The target is the Suppressor of fused-like domain-containing protein from Bacillales.

Target sequence: MKTFIEFLEDNLGEILYGFGDDAESAELPFQIVKFSKGPFQKTTTYSTLGLSNHILASPENEMEIRQELIMVSYSEFGDEGIPGILHQVGMSILKDHSALLRGDVIGPYGSLFDDSNLEALYSSIPVYFHDSFHSYDIDTNSSILMTWLIPITSQEAGFISKQGWDSFEDILEEKDPDLVDFYRESIV

Starting minibinder sequence: MKLTEEDEELIRELREEYEKDKEELIEELIEQGASDEEIDEAVDALERKYRRAFWILMRALRKDWGR

Folding the sequences together gives this model.
Amino acid sequence: MKTFIEFLEDNLGEILYGFGDDAESAELPFQIVKFSKGPFQKTTTYSTLGLSNHILASPENEMEIRQELIMVSYSEFGDEGIPGILHQVGMSILKDHSALLRGDVIGPYGSLFDDSNLEALYSSIPVYFHDSFHSYDIDTNSSILMTWLIPITSQEAGFISKQGWDSFEDILEEKDPDLVDFYRESIV
Amino acid sequence: MKLTEEDEELIRELREEYEKDKEELIEELIEQGASDEEIDEAVDALERKYRRAFWILMRALRKDWGR
Repeated sequence: MKTFIEFLEDNLGEILYGFGDDAESAELPFQIVKFSKGPFQKTTTYSTLGLSNHILASPENEMEIRQELIMVSYSEFGDEGIPGILHQVGMSILKDHSALLRGDVIGPYGSLFDDSNLEALYSSIPVYFHDSFHSYDIDTNSSILMTWLIPITSQEAGFISKQGWDSFEDILEEKDPDLVDFYRESIV
Repeated sequence: MKLTEEDEELIRELREEYEKDKEELIEELIEQGASDEEIDEAVDALERKYRRAFWILMRALRKDWGR
């Protein structure tokens, strides 16, 4: 049986490094790890590791959810605030004991990155990855869902609030923005 | 909600088709003596072709996934 770390490395390439100092890392409920690959050339993936050790409630039904969060960027973008964002969102999930669902918007927080219009996060399935990456089976009754956090603009967050997440995904499909480019312009 | 075995195969096949097309494109361009920059541009164009297809397929087959 493949371990969760092996599952991540099979899909995301080798682990490059983790984030935090040793003392602080030992006290965190989960780690943030950078992998060598993303779904396309010149991209890299950051993931939480250990968030899924916690059983979370679905905000919309009686389901229990285990999840890990990922972000994908071009490698040349650098780490920037990406690990901090994943840490903050993961801690918020644990504080509320409530999972992120596809379609959820987190923020806006103001600018996520220097010189960027991206101010919020959209919770998505990892659309660009192989289907085997979308979940990891712990056993016959338990799975870990992989959740892709996509930086979005405040205008996009407002659109989702008014028109719904499915309508936002209509526009994503139609306009095909470069979602891993953290300097991209709004599509609404 | 679980996908049928055929639906899961469609998703897998799309990703594998992309990877196969990318490998073949890179191989052909290397054989033609293309520069790294030319290969990068060609792969970027291929990625754009497939990105929309990934969204279309995922939205059709995994409408409620993650909810």

All structures and binding outcomes here are computed predictions, with no experiment behind them.

## Variant 1

Glu47Met + Ile56Val + Arg62Tyr, made in the starting design, is predicted to enhance recognition of the target. Tyr62, in the binder's second helix, keeps arginine's packing against target Ile125 and His134 and its hydrogen bond to His134, but loses a backbone bond to Arg102. Met47 gives up a hydrogen bond to target Gln41, while Val56 still rests on Glu173. A rigid ring may suit position 62, though the contacts do not clearly explain the gain. This variant becomes the template, the best design so far, on which further swaps are made.

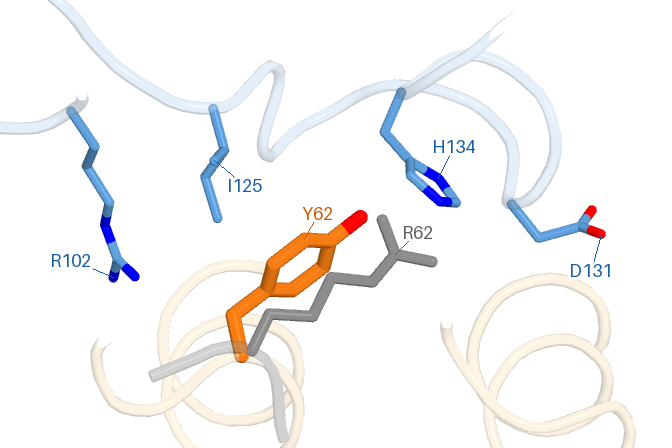
Arg62Tyr, with the old side chain gray, the new one orange, and target Arg102, Ile125 and His134 blue. The close-ups each come from a single predicted structure, whose polar contacts are dashed; some don't hold up in repeat predictions, and the text doesn't count them.

## Variant 2

The computed effect of Tyr18Phe + Met47Glu is favorable for binding. The restored Glu47 again hydrogen-bonds to the backbone of target Gln41, and binder Asp40 and Asp44 regain their own bonds to that residue. Phe18, in the first helix, lies against target Phe40 as tyrosine did. The recovered polar network plausibly helps, although the two swaps cannot be separated. Both enter the template.

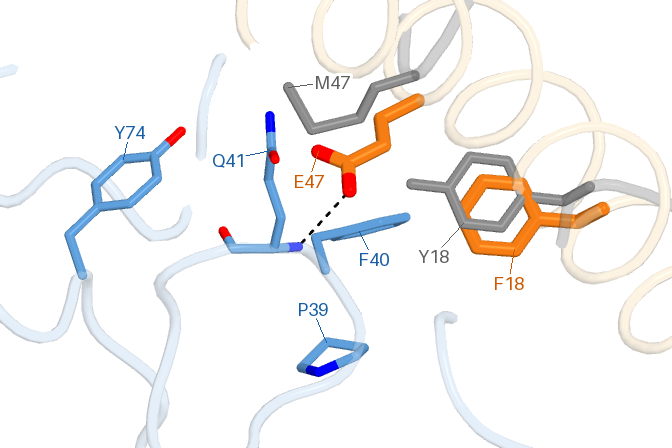
Met47Glu and Tyr18Phe beside target Phe40 and Gln41.

## Variant 3

Leu3Lys + Arg51Ser strongly disfavors binding in the model. The template's Arg51 lies along target Phe40 and Tyr128, forms salt bridges with Asp176 and Asp178, and hydrogen-bonds to the Asp176 backbone. Serine keeps only the aromatic contacts. Lys3 trades packing on target His134 for a salt bridge to Asp131. The lost pairing with the acidic loop seems the likelier cause, and the template stands.

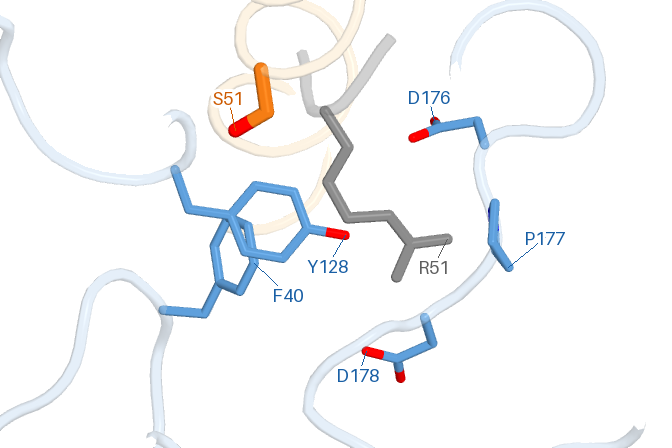
Arg51Ser among target Phe40, Tyr128, Asp176 and Asp178.

## Variant 4

Arg12Glu + Phe18His + Arg51Met greatly weakens predicted affinity. Reversing the charge at position 12 removes a salt bridge to target Asp131, and His18 loses steady contact with Phe40. Met51 mimics arginine's hydrocarbon stem against target Phe40 and Tyr128 but offers the aspartates no charge. Binder Arg48 picks up target Asp178, apparently without making up the loss.

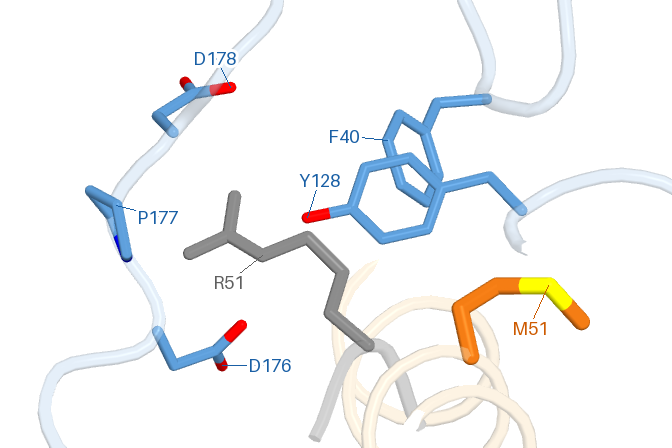
Arg51Met among target Phe40, Tyr128, Asp176 and Asp178.

## Variant 5

The Glu47Asp + Arg51Met + Trp65Tyr variant is predicted to perform far worse than the template. It has no reliable placement on the target, so new contacts cannot be read. The swaps shorten the side chain that reaches target Gln41, remove the charge facing Asp176 and Asp178, and shrink the ring covering Ile125, His134 and Leu145. Any of these could contribute.

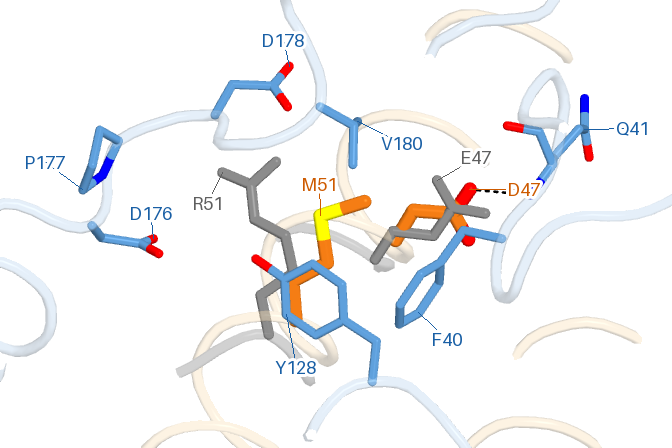
Arg51Met and Glu47Asp with target Phe40, Gln41, Asp176 and Asp178.

## Variant 6

With Trp55Ile + Gly66Trp, the complex is expected to form much less readily, and its geometry is uncertain. In the template, Trp55 nestles among target Val127, Tyr128, Leu172 and Leu179 and hydrogen-bonds to Tyr128. Isoleucine has neither the breadth nor the donor group of an indole. Bulk at position 66 may also disturb glycine's backbone bond to target Arg102.

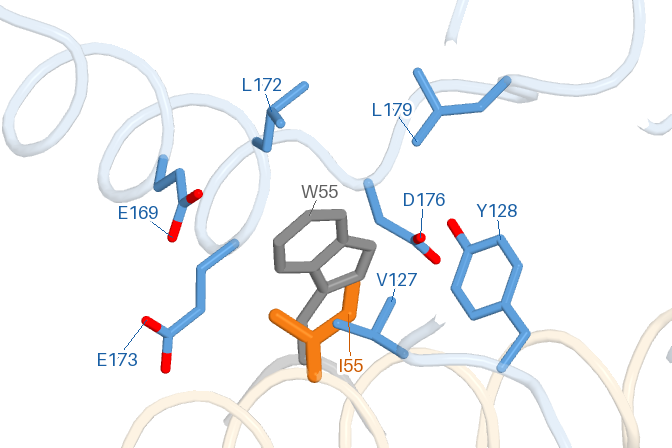
Trp55Ile among target Val127, Tyr128, Leu172 and Leu179.

## Variant 7

According to the model, Asp64Gln + Arg67Asp probably impairs recognition. The binder's terminal Arg67 pairs with target Glu60 and Asp104 and lies against Leu101, Arg102 and Trp165. Aspartate holds none of these contacts, plausibly because it is short and shares the acids' charge. Asp64 only grazes the target, so its replacement likely matters less.

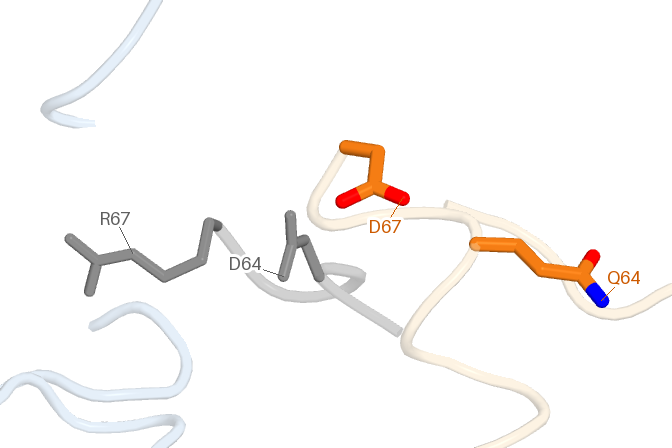
Arg67Asp and Asp64Gln, with the old binder laid onto the new pose and no target residue near enough to draw.

## Variant 8

For Arg51Tyr + Tyr62His + Trp65Leu, the predicted effect is highly unfavorable, and no dependable arrangement emerges. Tyrosine cannot reproduce arginine's salt bridges to target Asp176 and Asp178. The other swaps shrink the side chains covering target Ile125 and His134, so both patches may suffer.

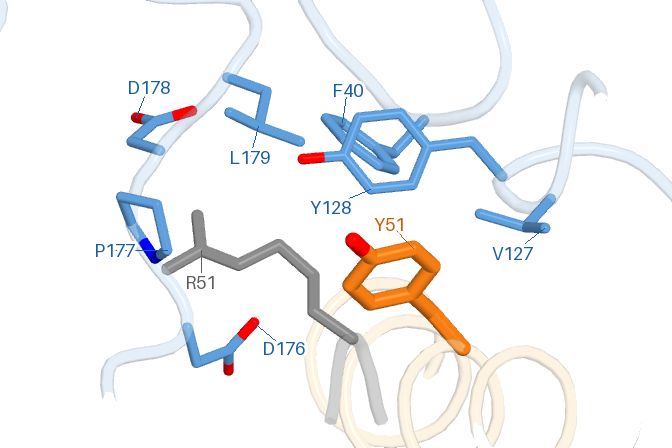
Arg51Tyr beside target Phe40, Tyr128, Asp176 and Asp178.

## Variant 9

Arg15Thr + Arg51Met heavily disfavors modelled binding and leaves the binder's position unresolved. The template's Arg15 hydrogen-bonds to the backbone of target Pro39 and Tyr128, probably beyond threonine's reach. With the charge at position 51 also gone, each helix may lose an anchor.

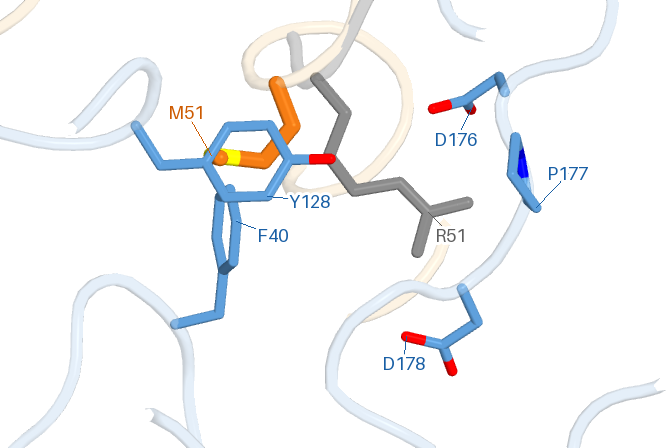
Arg51Met, laid onto the template's pose, near target Tyr128, Asp176 and Asp178.

## Variant 10

Asp40Glu + Tyr62Arg + Trp65Tyr leaves predicted affinity about where it is. Glu40 preserves the salt bridge to target Lys42. Arg62 lets go of target Ile125 and His134, but binder Tyr65 and Met58 touch both, and Tyr65 hydrogen-bonds to His134. Neighboring side chains seem able to share this patch. The swaps are not carried forward.

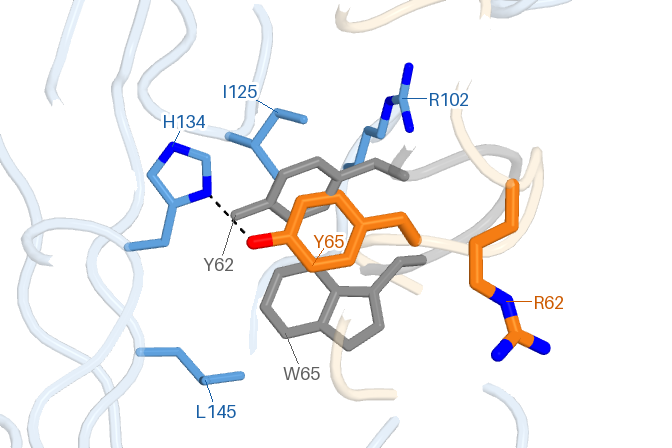
Trp65Tyr and Tyr62Arg with target Arg102, Ile125, His134 and Leu145.

## Variant 11

The Arg15Phe + Arg51Met variant fares far worse than the template in the prediction and finds no trustworthy fit. Phenylalanine cannot donate the hydrogen bonds that Arg15 gives the target backbone, and methionine cannot pair with the target's aspartates. Hydrophobic bulk seems a poor substitute for this pair of arginines.

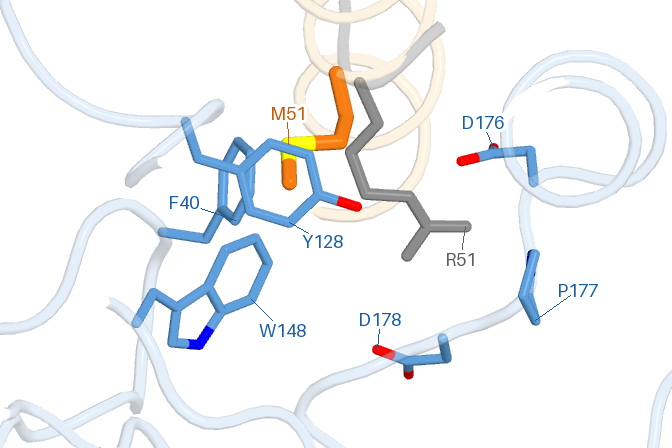
Arg51Met, laid onto the template's pose, near target Phe40, Tyr128 and Asp176.

## Variant 12

After Asp21Ser + Arg51Met, the complex is predicted to form far less readily. Position 21 makes no lasting target contact before or after, so this variant comes close to isolating Arg51Met. Methionine still touches target Phe40 and Tyr128, yet the bonds to Asp176 and Asp178 vanish, and binder Arg12 also releases target Asp131. Arginine's charged tip appears to be what position 51 needs.

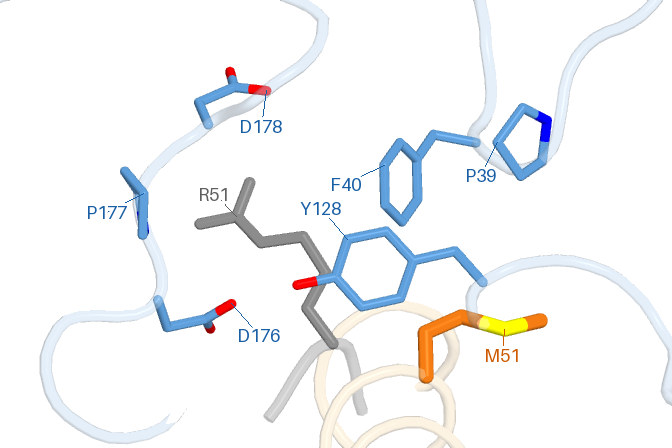
Arg51Met with target Phe40, Tyr128, Asp176 and Asp178.

## Variant 13

Glu8Arg + Arg51Met + Gly66Leu is expected to impair recognition severely. Arg8 turns a like-charge approach to target Asp131 into a salt bridge, while Leu66 exchanges a backbone bond to target Arg102 for packing on Leu101 and Leu145. Any benefit is probably outweighed by Met51 leaving the acidic loop.

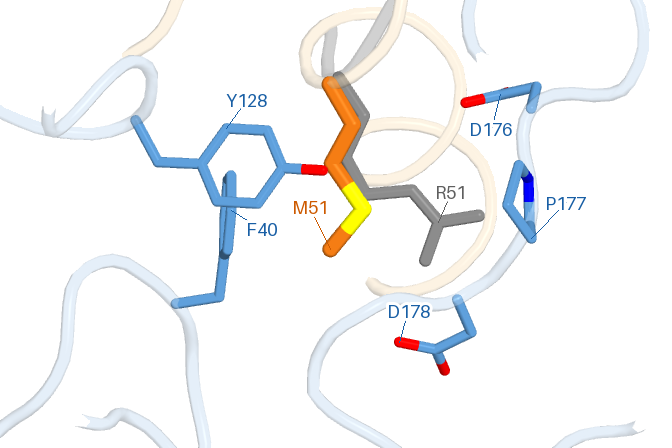
Arg51Met beside target Tyr128, Asp176, Pro177 and Asp178.

## Variant 14

The modelled effect of Phe18Tyr + Arg51Gln is very unfavorable. Tyr18 only brushes target Phe40. Gln51 keeps contact with target Phe40 and Tyr128 but engages neither aspartate, which suggests that neutral polarity cannot replace arginine's charge and reach.

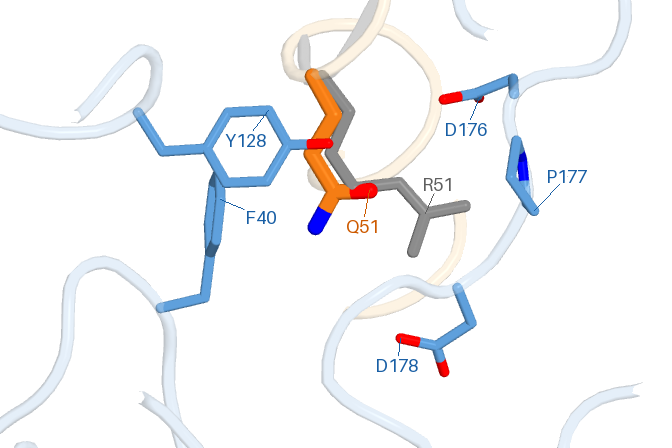
Arg51Gln among target Phe40, Tyr128, Asp176 and Asp178.

## Variant 15

Glu8Arg + Arg15His, in the binder's first helix, favors predicted binding. Arg8 again replaces repulsion from target Asp131 with a salt bridge, this time with binder Arg51 intact. His15 shifts the hydrogen bonding from the backbone of target Pro39 and Tyr128 to that of Phe129 and His130, and rests against both. Better charge matching and histidine's compact polar ring may each contribute. Both swaps join the template.

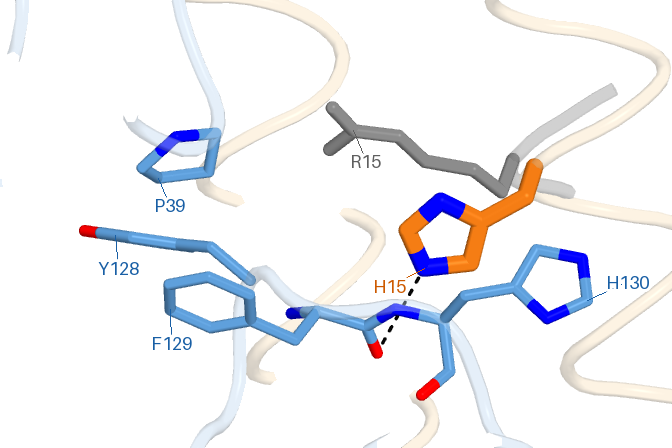
Arg15His with target Pro39, Tyr128, Phe129 and His130.

## Variant 16

His15Phe + Phe54Glu + Trp55Met sharply weakens computed affinity. The binder adopts a different pose, with Phe15 on target Met1 and Thr3, Glu54 on Ile5, and Met55 on Pro29. Losing histidine's hydrogen bonds together with the rings that meet target Tyr128 probably leaves too little to hold the original site.

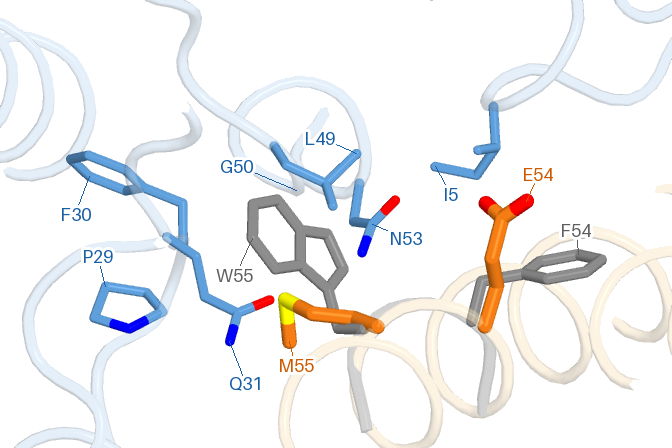
Trp55Met and Phe54Glu near target Ile5 and Pro29, with the old binder laid onto the new pose.

## Variant 17

The Asp64Gly + Trp65Tyr variant is predicted to perform on par with the template. Asp64 has only glancing contacts to lose. In this template, position 65 engages target Arg102 through its backbone alone, and tyrosine retains that bond. The template is unchanged.

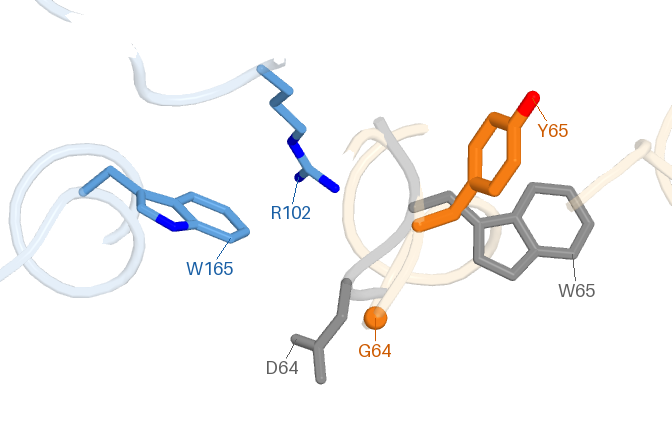
Trp65Tyr and Asp64Gly near target Arg102 and Trp165.

## What the target wants

The best design is variant 15, whose predicted interface is confident and far better than the starting one. Relative to the start, it carries Glu8Arg + Arg15His + Tyr18Phe + Ile56Val + Arg62Tyr.

Final sequence: MKLTEEDRELIRELHEEFEKDKEELIEELIEQGASDEEIDEAVDALERKYRRAFWVLMRALYKDWGR

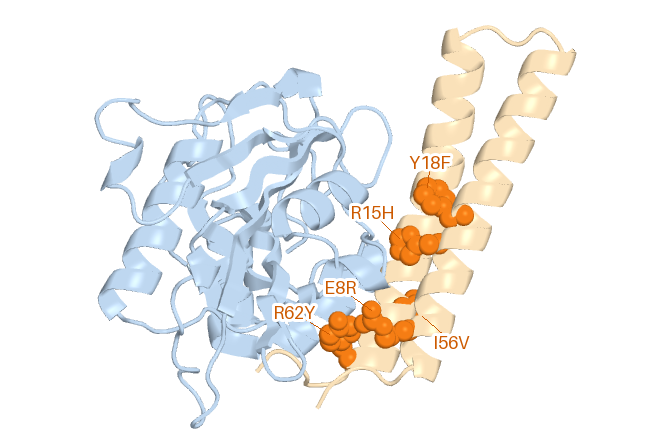
The final complex, with the target pale blue, the binder pale orange and the changed side chains as orange spheres.

The predictions most consistently favor arginine at binder position 51, its stem on target Phe40 and Tyr128 and its tip at Asp176 and Asp178. Every variant replacing it fares far worse, though each carries other swaps. With the same caveat, they favor Trp55 in the hydrophobic patch around target Val127 and Leu172.

Around this core, the favored binder meets acids with arginines: Arg8 and Arg12 at target Asp131, Arg67 at Glu60 and Asp104, and the untested Arg59 at the helix bearing Glu169. It also offers the target backbone hydrogen-bonding partners in His15 and Glu47, and sets Phe18 and Tyr62 against target Phe40 and His134, respectively. Binder positions 40, 64 and 65 appear to tolerate some change. The predictions argue against neutralizing position 51, shrinking Trp55, or placing acidic side chains opposite the target's own.